# Mutations in a helical minibinder against ribosomal protein uL18

The binder covered a strand surface of large ribosomal subunit protein uL18 from Aeropyrum pernix, together with adjoining loops and helices rich in arginine and lysine. All structures and outcomes reported here were computed rather than measured, and real binding may differ.

Target sequence: MGRGPRYRVPLRRRREGKTNYYRRFRLVKSGKPRMAVRISNEYLWVQFLEARIEGDRVIAAAHSRELIKKFGWKGDGNNTCAAYLTGYLAGLRALEKGVREAVLDVGLHKPVKGSRVFAALKGALDAGVEIPHSEEILPGDERVRCEHIAQWAEALKEENAELYQRQFSRYLDRGLNPEELPGHVEEVKKAIEEAYKHVAEETAAEGEEVEVKA

Starting binder, 72 residues in two helices: HFSEEEKEEIREEIIEIAEEMIEILSRIMEIIEDMIEDGDDPEEVLDEIEEFYEIAYNYIRILEYYAELLNQ

Here is the predicted structure of the unmutated complex.
Amino acid sequence: MGRGPRYRVPLRRRREGKTNYYRRFRLVKSGKPRMAVRISNEYLWVQFLEARIEGDRVIAAAHSRELIKKFGWKGDGNNTCAAYLTGYLAGLRALEKGVREAVLDVGLHKPVKGSRVFAALKGALDAGVEIPHSEEILPGDERVRCEHIAQWAEALKEENAELYQRQFSRYLDRGLNPEELPGHVEEVKKAIEEAYKHVAEETAAEGEEVEVKA
Amino acid sequence: HFSEEEKEEIREEIIEIAEEMIEILSRIMEIIEDMIEDGDDPEEVLDEIEEFYEIAYNYIRILEYYAELLNQ
Repeated sequence: MGRGPRYRVPLRRRREGKTNYYRRFRLVKSGKPRMAVRISNEYLWVQFLEARIEGDRVIAAAHSRELIKKFGWKGDGNNTCAAYLTGYLAGLRALEKGVREAVLDVGLHKPVKGSRVFAALKGALDAGVEIPHSEEILPGDERVRCEHIAQWAEALKEENAELYQRQFSRYLDRGLNPEELPGHVEEVKKAIEEAYKHVAEETAAEGEEVEVKA
Repeated sequence: HFSEEEKEEIREEIIEIAEEMIEILSRIMEIIEDMIEDGDDPEEVLDEIEEFYEIAYNYIRILEYYAELLNQ
């Protein structure tokens, strides 16, 4: 019962006159957003969150299912290249909302999801969001392009065609040969980039404005 | 006690936050509808419904805070 969807603390504090509402208003407008990655059995989220007393505010987000439905992604919704592309999409949306800096939220209680969290980070960095990190944690270009999956698929196709068909049945059903994944990743990235080309135009205009003020 | 100029700033913030809420919740709803149409695992669908509820709850609480500021 105490965990209902409506919390009434502000009303109680207001009636008691113990809160400076003006100062609280100003406080909640401060701080850097967090970039969070949530991975499920089939999909993943990348979200840019602002921490607030009332709860987290989701400023921008992308879900890997959007890659499939809106951008023609034919791979799995939760692998390393899907994480990269989802992070790229979320990063562009963050920039569209004026989020230029963030901090990666790895969570104290959750293990890092191996390279998928850092693949999503790489995607957001490539979109243009500034996020502090060590360079050594970023996956290589070959990993975010799924070259490792494509190489495995090529080997299986030659050595065990039956296993190739079973293991990659989702890709094949969608009309993608898994050995062609690196080119497909680039196609989807370009589709995302084209859909968000106005973000690059706005960023260039802001840069010119700052330079003129100097 | 807020000036009329400060109250107008608060109203503009309310509108911005509400538009953002609608955008995010609409995106999640579209994902949920696509999952149902495509026959995704019910557990995946429930996860997104829970995400919808959590985000909506947080936004409503944020908007309530700003609306109460206007009653100063």

In the starting model, binder I24, I28, I31 and I55 lay against target W45 and V58, while acidic binder side chains paired with basic residues around them. Each candidate was made by mutating the incumbent, the best design up to that point, and was compared with it.

## The interhelical loop and the target's R52–R57 segment

Candidate 1, D40G+R61N+E68V, underperformed the starting design in silico by a wide margin. Binder D40 had hydrogen-bonded to target Y43 and formed a salt bridge with target R65. Binder R61 had rested on target E54, and binder E68 had no stable partner. The mutant could not be placed reliably on the target. Losing the loop aspartate was a plausible cause, although no mutation was tested alone.

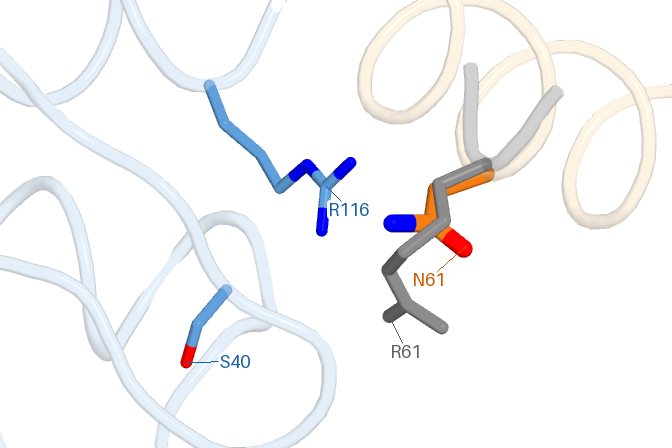
R61N is shown near target S40 and R116, with the old binder laid onto the new pose, the old side chain gray, the new one orange and target residues blue. Here and below, any dashes link polar atoms that lie close in one sampled model; some don't hold up in repeat predictions, and the text doesn't count them.

Candidate 2, E20D+Y57S+Y65D, came out ahead in the prediction and became the incumbent. The shorter binder D20 stopped packing against target R57 but kept that salt bridge and added one to target K97. Binder position 57 made no lasting contact in either form. Binder D65 gave up the tyrosine's contacts with target F25 and put a negative charge beside target E54. That looked unfavorable, so the gain may have arisen elsewhere, perhaps in the charge pairing of binder D20.

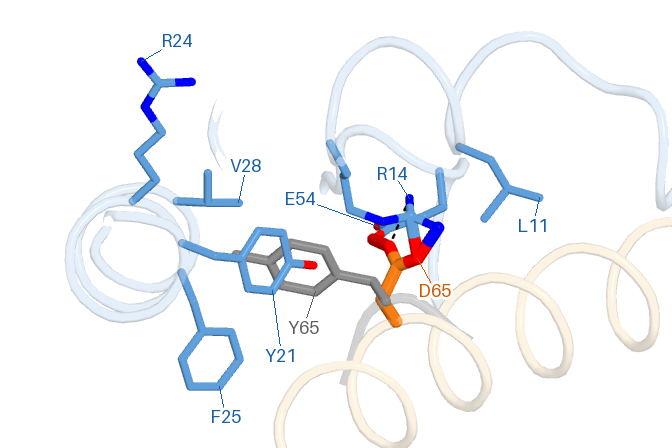
Y65D is shown among target Y21, R24, F25 and E54.

Candidate 3, N58H+I62D+E64W, was predicted to be deleterious. Binder I62 had lain across target R52, E54 and R57, whereas aspartate touched only R52. Binder H58 kept the hydrogen bond to the backbone of target D56 but left target G55. The pose shifted, and binder position 64, previously free, met target Y7, R8 and V9 as tryptophan. Those additions apparently did not make up for the disturbance of the original site.

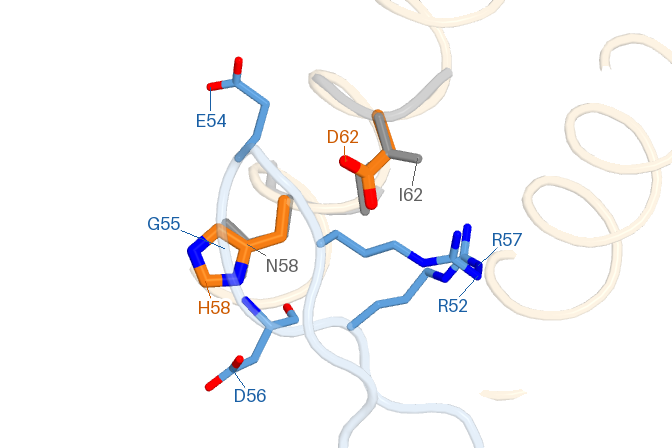
I62D and N58H are shown with target R52, E54, G55, D56 and R57.

With I62Q alone, candidate 4 came out behind the incumbent in the prediction. Glutamine still touched target R52 and R57 and hydrogen-bonded to the backbone of target G55, but contact with target E54 disappeared. So did the salt bridge between binder D20 and target R57. In this background, the new hydrogen bond seemed a poor exchange.

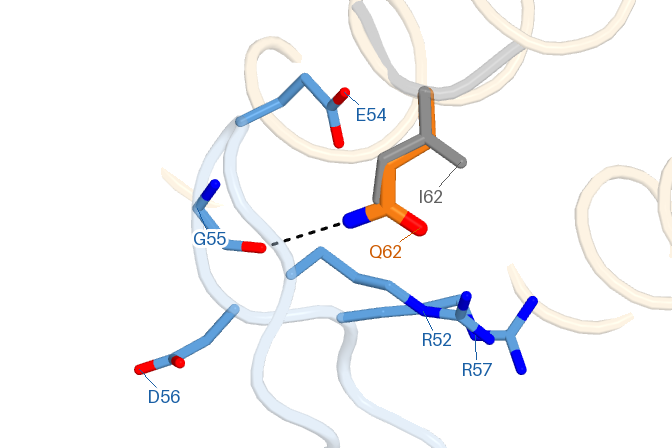
I62Q is shown beside target R52, E54, G55 and R57.

## Helix 2, from target R38 to target Y21

Candidate 5, D47E, was predicted to be neutral and was not retained. The binder's aspartate had no regular partner, while the longer glutamate reached target R38 to form a salt bridge. Exposed ion pairs often contribute little because water competes for both charges, which may have applied here.

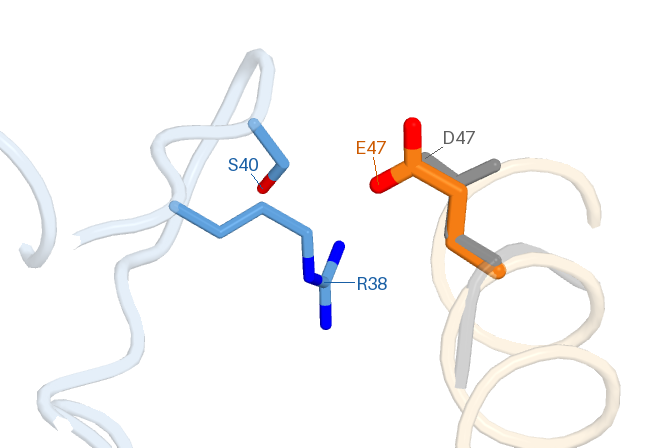
D47E is shown with target R38 and S40.

Candidate 6, Y53E+I62N+N71K, was less likely to bind than the incumbent, by the model. Binder positions 53 and 71 had no persistent target contact before or after. Binder N62 kept target R52 but lost target E54 and R57, and nearby binder Y59 and D65 also lost packing. A short polar residue probably covered this patch less well than isoleucine, though the other mutations may have contributed.

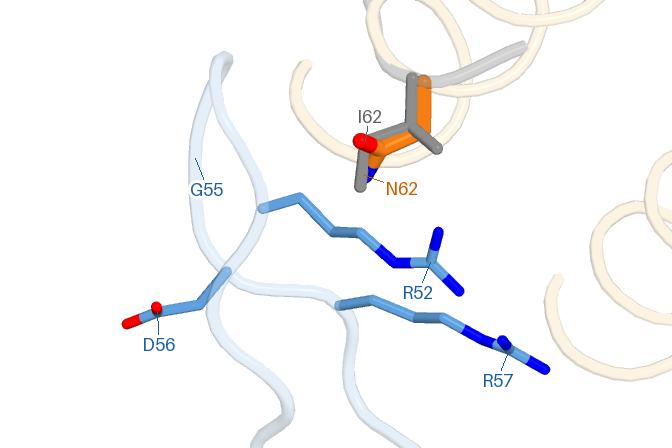
I62N is shown with target R52, G55, D56 and R57, the old binder laid onto the new pose.

Candidate 7, D65F, slightly outperformed the incumbent in silico and replaced it. Phenylalanine stayed against target E54 without the repulsion between like charges, and it also reached target Y21, R24 and F25. The gain belonged to this single mutation, and it suggested that an uncharged ring suited this partly aromatic patch better than a carboxylate did.

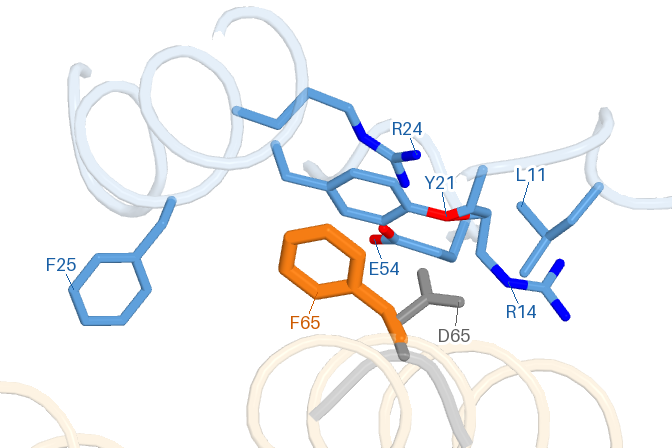
D65F is shown among target Y21, R24, F25 and E54.

## Helix 1 along the target's strands and basic residues

Candidate 8, E9N+I17E+Q72L, was predicted to be harmful. Binder N9 lost the glutamate's contact with target F25, and binder L72 only grazed target R14, whereas glutamine had rested on target Y21. Binder E17 stayed against target R57, as isoleucine had, and formed salt bridges with target K29, R52 and R57, but it also approached the acidic target E50. That repulsion, or the packing lost at the other positions, may have outweighed the new ion pairs.

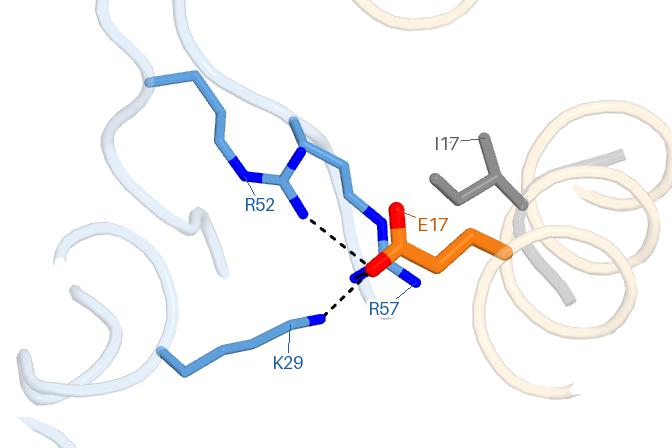
I17E is shown with target K29, R52 and R57.

Candidate 9, E16Y+I24L+D38Y, came out far behind in the prediction. In the incumbent, binder E16 had only brushed target R57, binder I24 had sat on target V58, and binder D38 had paired with target R65 and K69. The mutant's placement was too uncertain to assign new contacts. Removing the charge at binder position 38 or altering the side-chain shape at position 24 could each have been responsible.

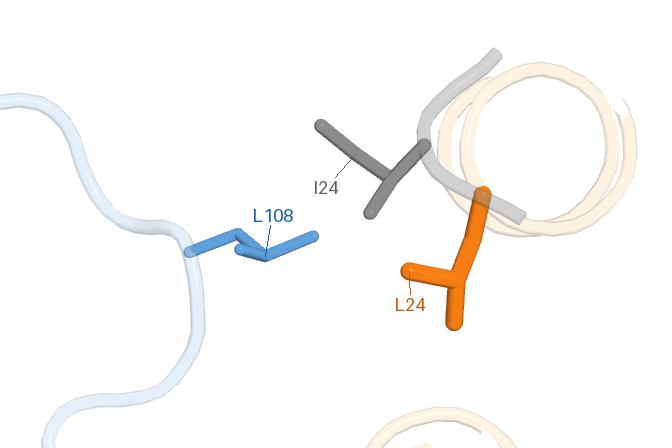
I24L is shown near target L108, with the old binder laid onto the new pose.

By the model, candidate 10, F2W+I17D+I31K, was much less likely to bind. Binder F2 had contacted target Y22, binder I17 had contacted target R57, and binder I31 had nestled among target W45, H63 and E66. No dependable arrangement of the complex emerged. Placing charges at two hydrophobic interface positions was a likely cause, since burying a charge is costly, but the larger ring at binder position 2 could not be excluded.

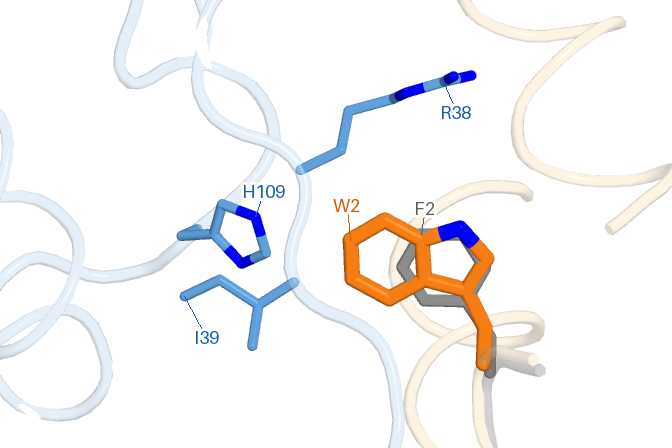
F2W is shown near target R38, I39 and H109, with the old binder laid onto the new pose.

## Around target W45

Candidate 11, E16D+E48M+N58G, was predicted to be harmless but offered no advantage, so the incumbent stayed. Binder M48 replaced the glutamate's hydrogen bonds to target W45 and H63 with nonpolar contact against both rings. Binder G58 lost the hydrogen bond to the backbone of target D56, and binder position 16 remained at the fringe of target R57. Either each mutation was tolerated or their effects cancelled.

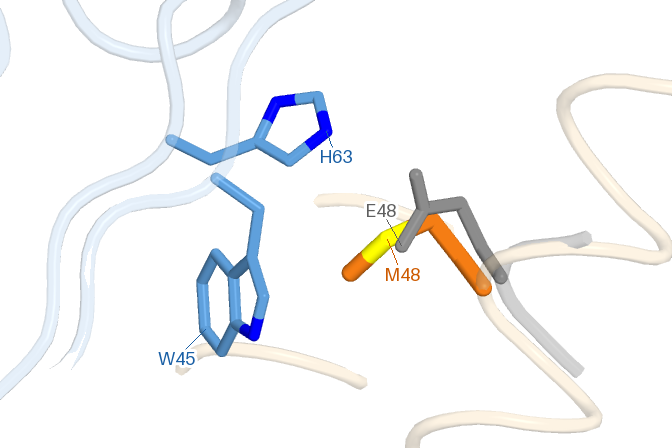
E48M is shown with target W45 and H63.

Candidate 12, R27L+E51I+E68D, was predicted to be slightly beneficial, and all three mutations were carried forward. Binder R27 had formed a salt bridge with target E66 but lay close to the positive target K70 and R93. Leucine removed that repulsion and lay against target W45 and E66. Binder I51 gave up a salt bridge to target R38 and a hydrogen bond to target Q47, while binder position 68 still only skimmed target Y21. The leucine offered the simplest explanation, although its effect was not isolated.

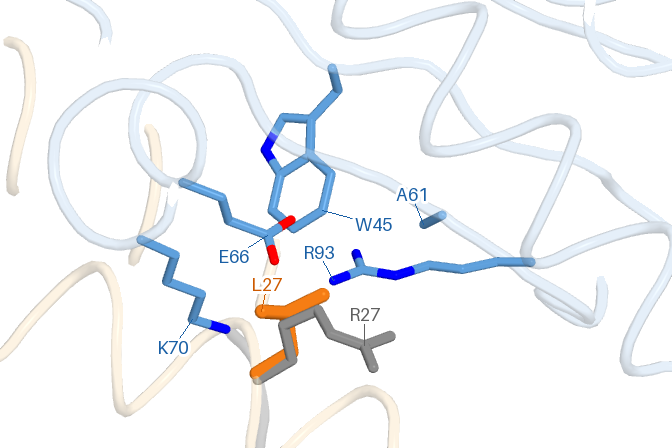
R27L is shown among target W45, A61, E66, K70 and R93.

## The edges of the interface

Candidate 13, E23W+E44R+F65L, strongly underperformed the incumbent in silico. Binder W23 traded a salt bridge with target K97 for contact with target A60, A61 and R93. Binder E44 had hydrogen-bonded to target S40 and the backbone of target N41 and E42, a loop that arginine hardly reached. Binder L65 kept target E54 but left target Y21 and R24 for L11. Arginine cannot accept hydrogen bonds as a carboxylate does, which probably accounted for part of the decline.

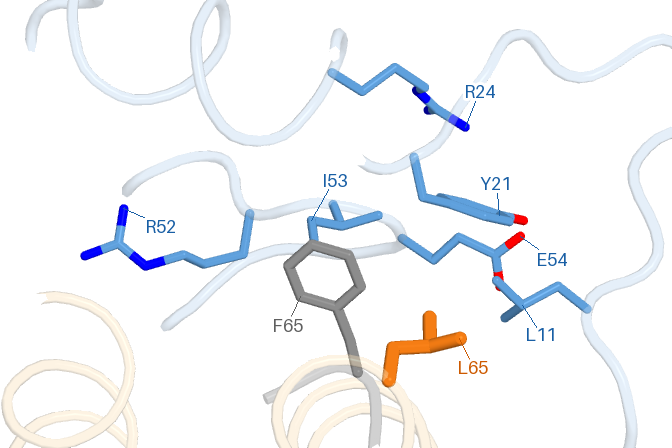
F65L is shown with target L11, Y21, R24 and E54.

Candidate 14, I62Q, came out about level with the incumbent in the prediction and was not adopted. Isoleucine had lain against target R52 and R57. Glutamine kept the R52 contact and hydrogen-bonded to R57 and to the backbone of target G55 and D56, while binder D20 again lost its salt bridge to target R57. The fuller hydrogen bonding may explain why a mutation that was deleterious in candidate 4 was neutral in this background.

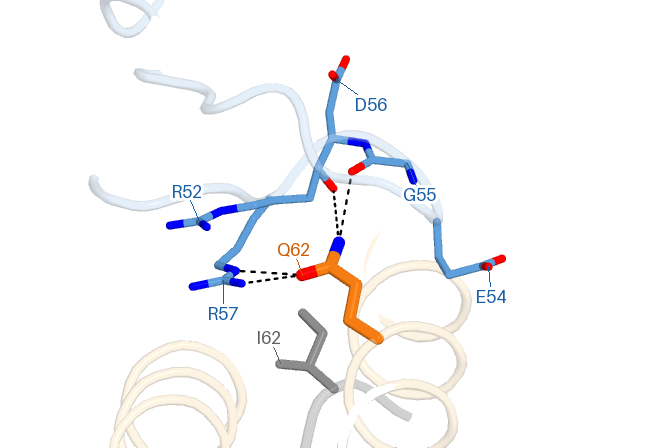
I62Q is shown beside target R52, G55, D56 and R57.

## The complete interface

The best design was candidate 12, which far outperformed the starting binder in silico. It differed from the start by E20D+R27L+E51I+Y57S+Y65F+E68D, and its interface was predicted with confidence.

Final binder: HFSEEEKEEIREEIIEIAEDMIEILSLIMEIIEDMIEDGDDPEEVLDEIEIFYEIASNYIRILEFYADLLNQ

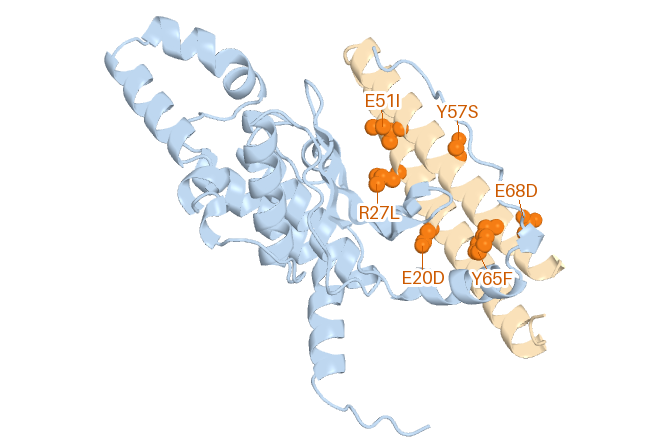
The whole final complex is shown with the target pale blue, the binder pale orange and the side chains that differ from the start as orange spheres.

Overall, the predictions favored a hydrophobic center, with binder I24 and I55 on target V58 and binder L27, I28 and I31 on target W45. Around it they favored acidic side chains: binder D20 and E23 toward target K97, binder D38 and D40 toward target R65, and binder E44 at the target's S40–E42 loop. Most of these preferences were inferred from contacts and combined mutations. Single mutations supported phenylalanine over aspartate at binder position 65, beside target Y21 and R24, and showed that glutamine at best matched isoleucine at binder position 62.

The predictions disfavored candidates that put charges at binder positions 17 or 31, placed short polar residues at position 62, or removed the acids at positions 38, 40 or 44. They leaned toward uncharged side chains at binder positions 27 and 65, where the charged residues tried had faced like charges on the target. An added salt bridge or hydrogen bond was not in itself enough to improve predicted binding.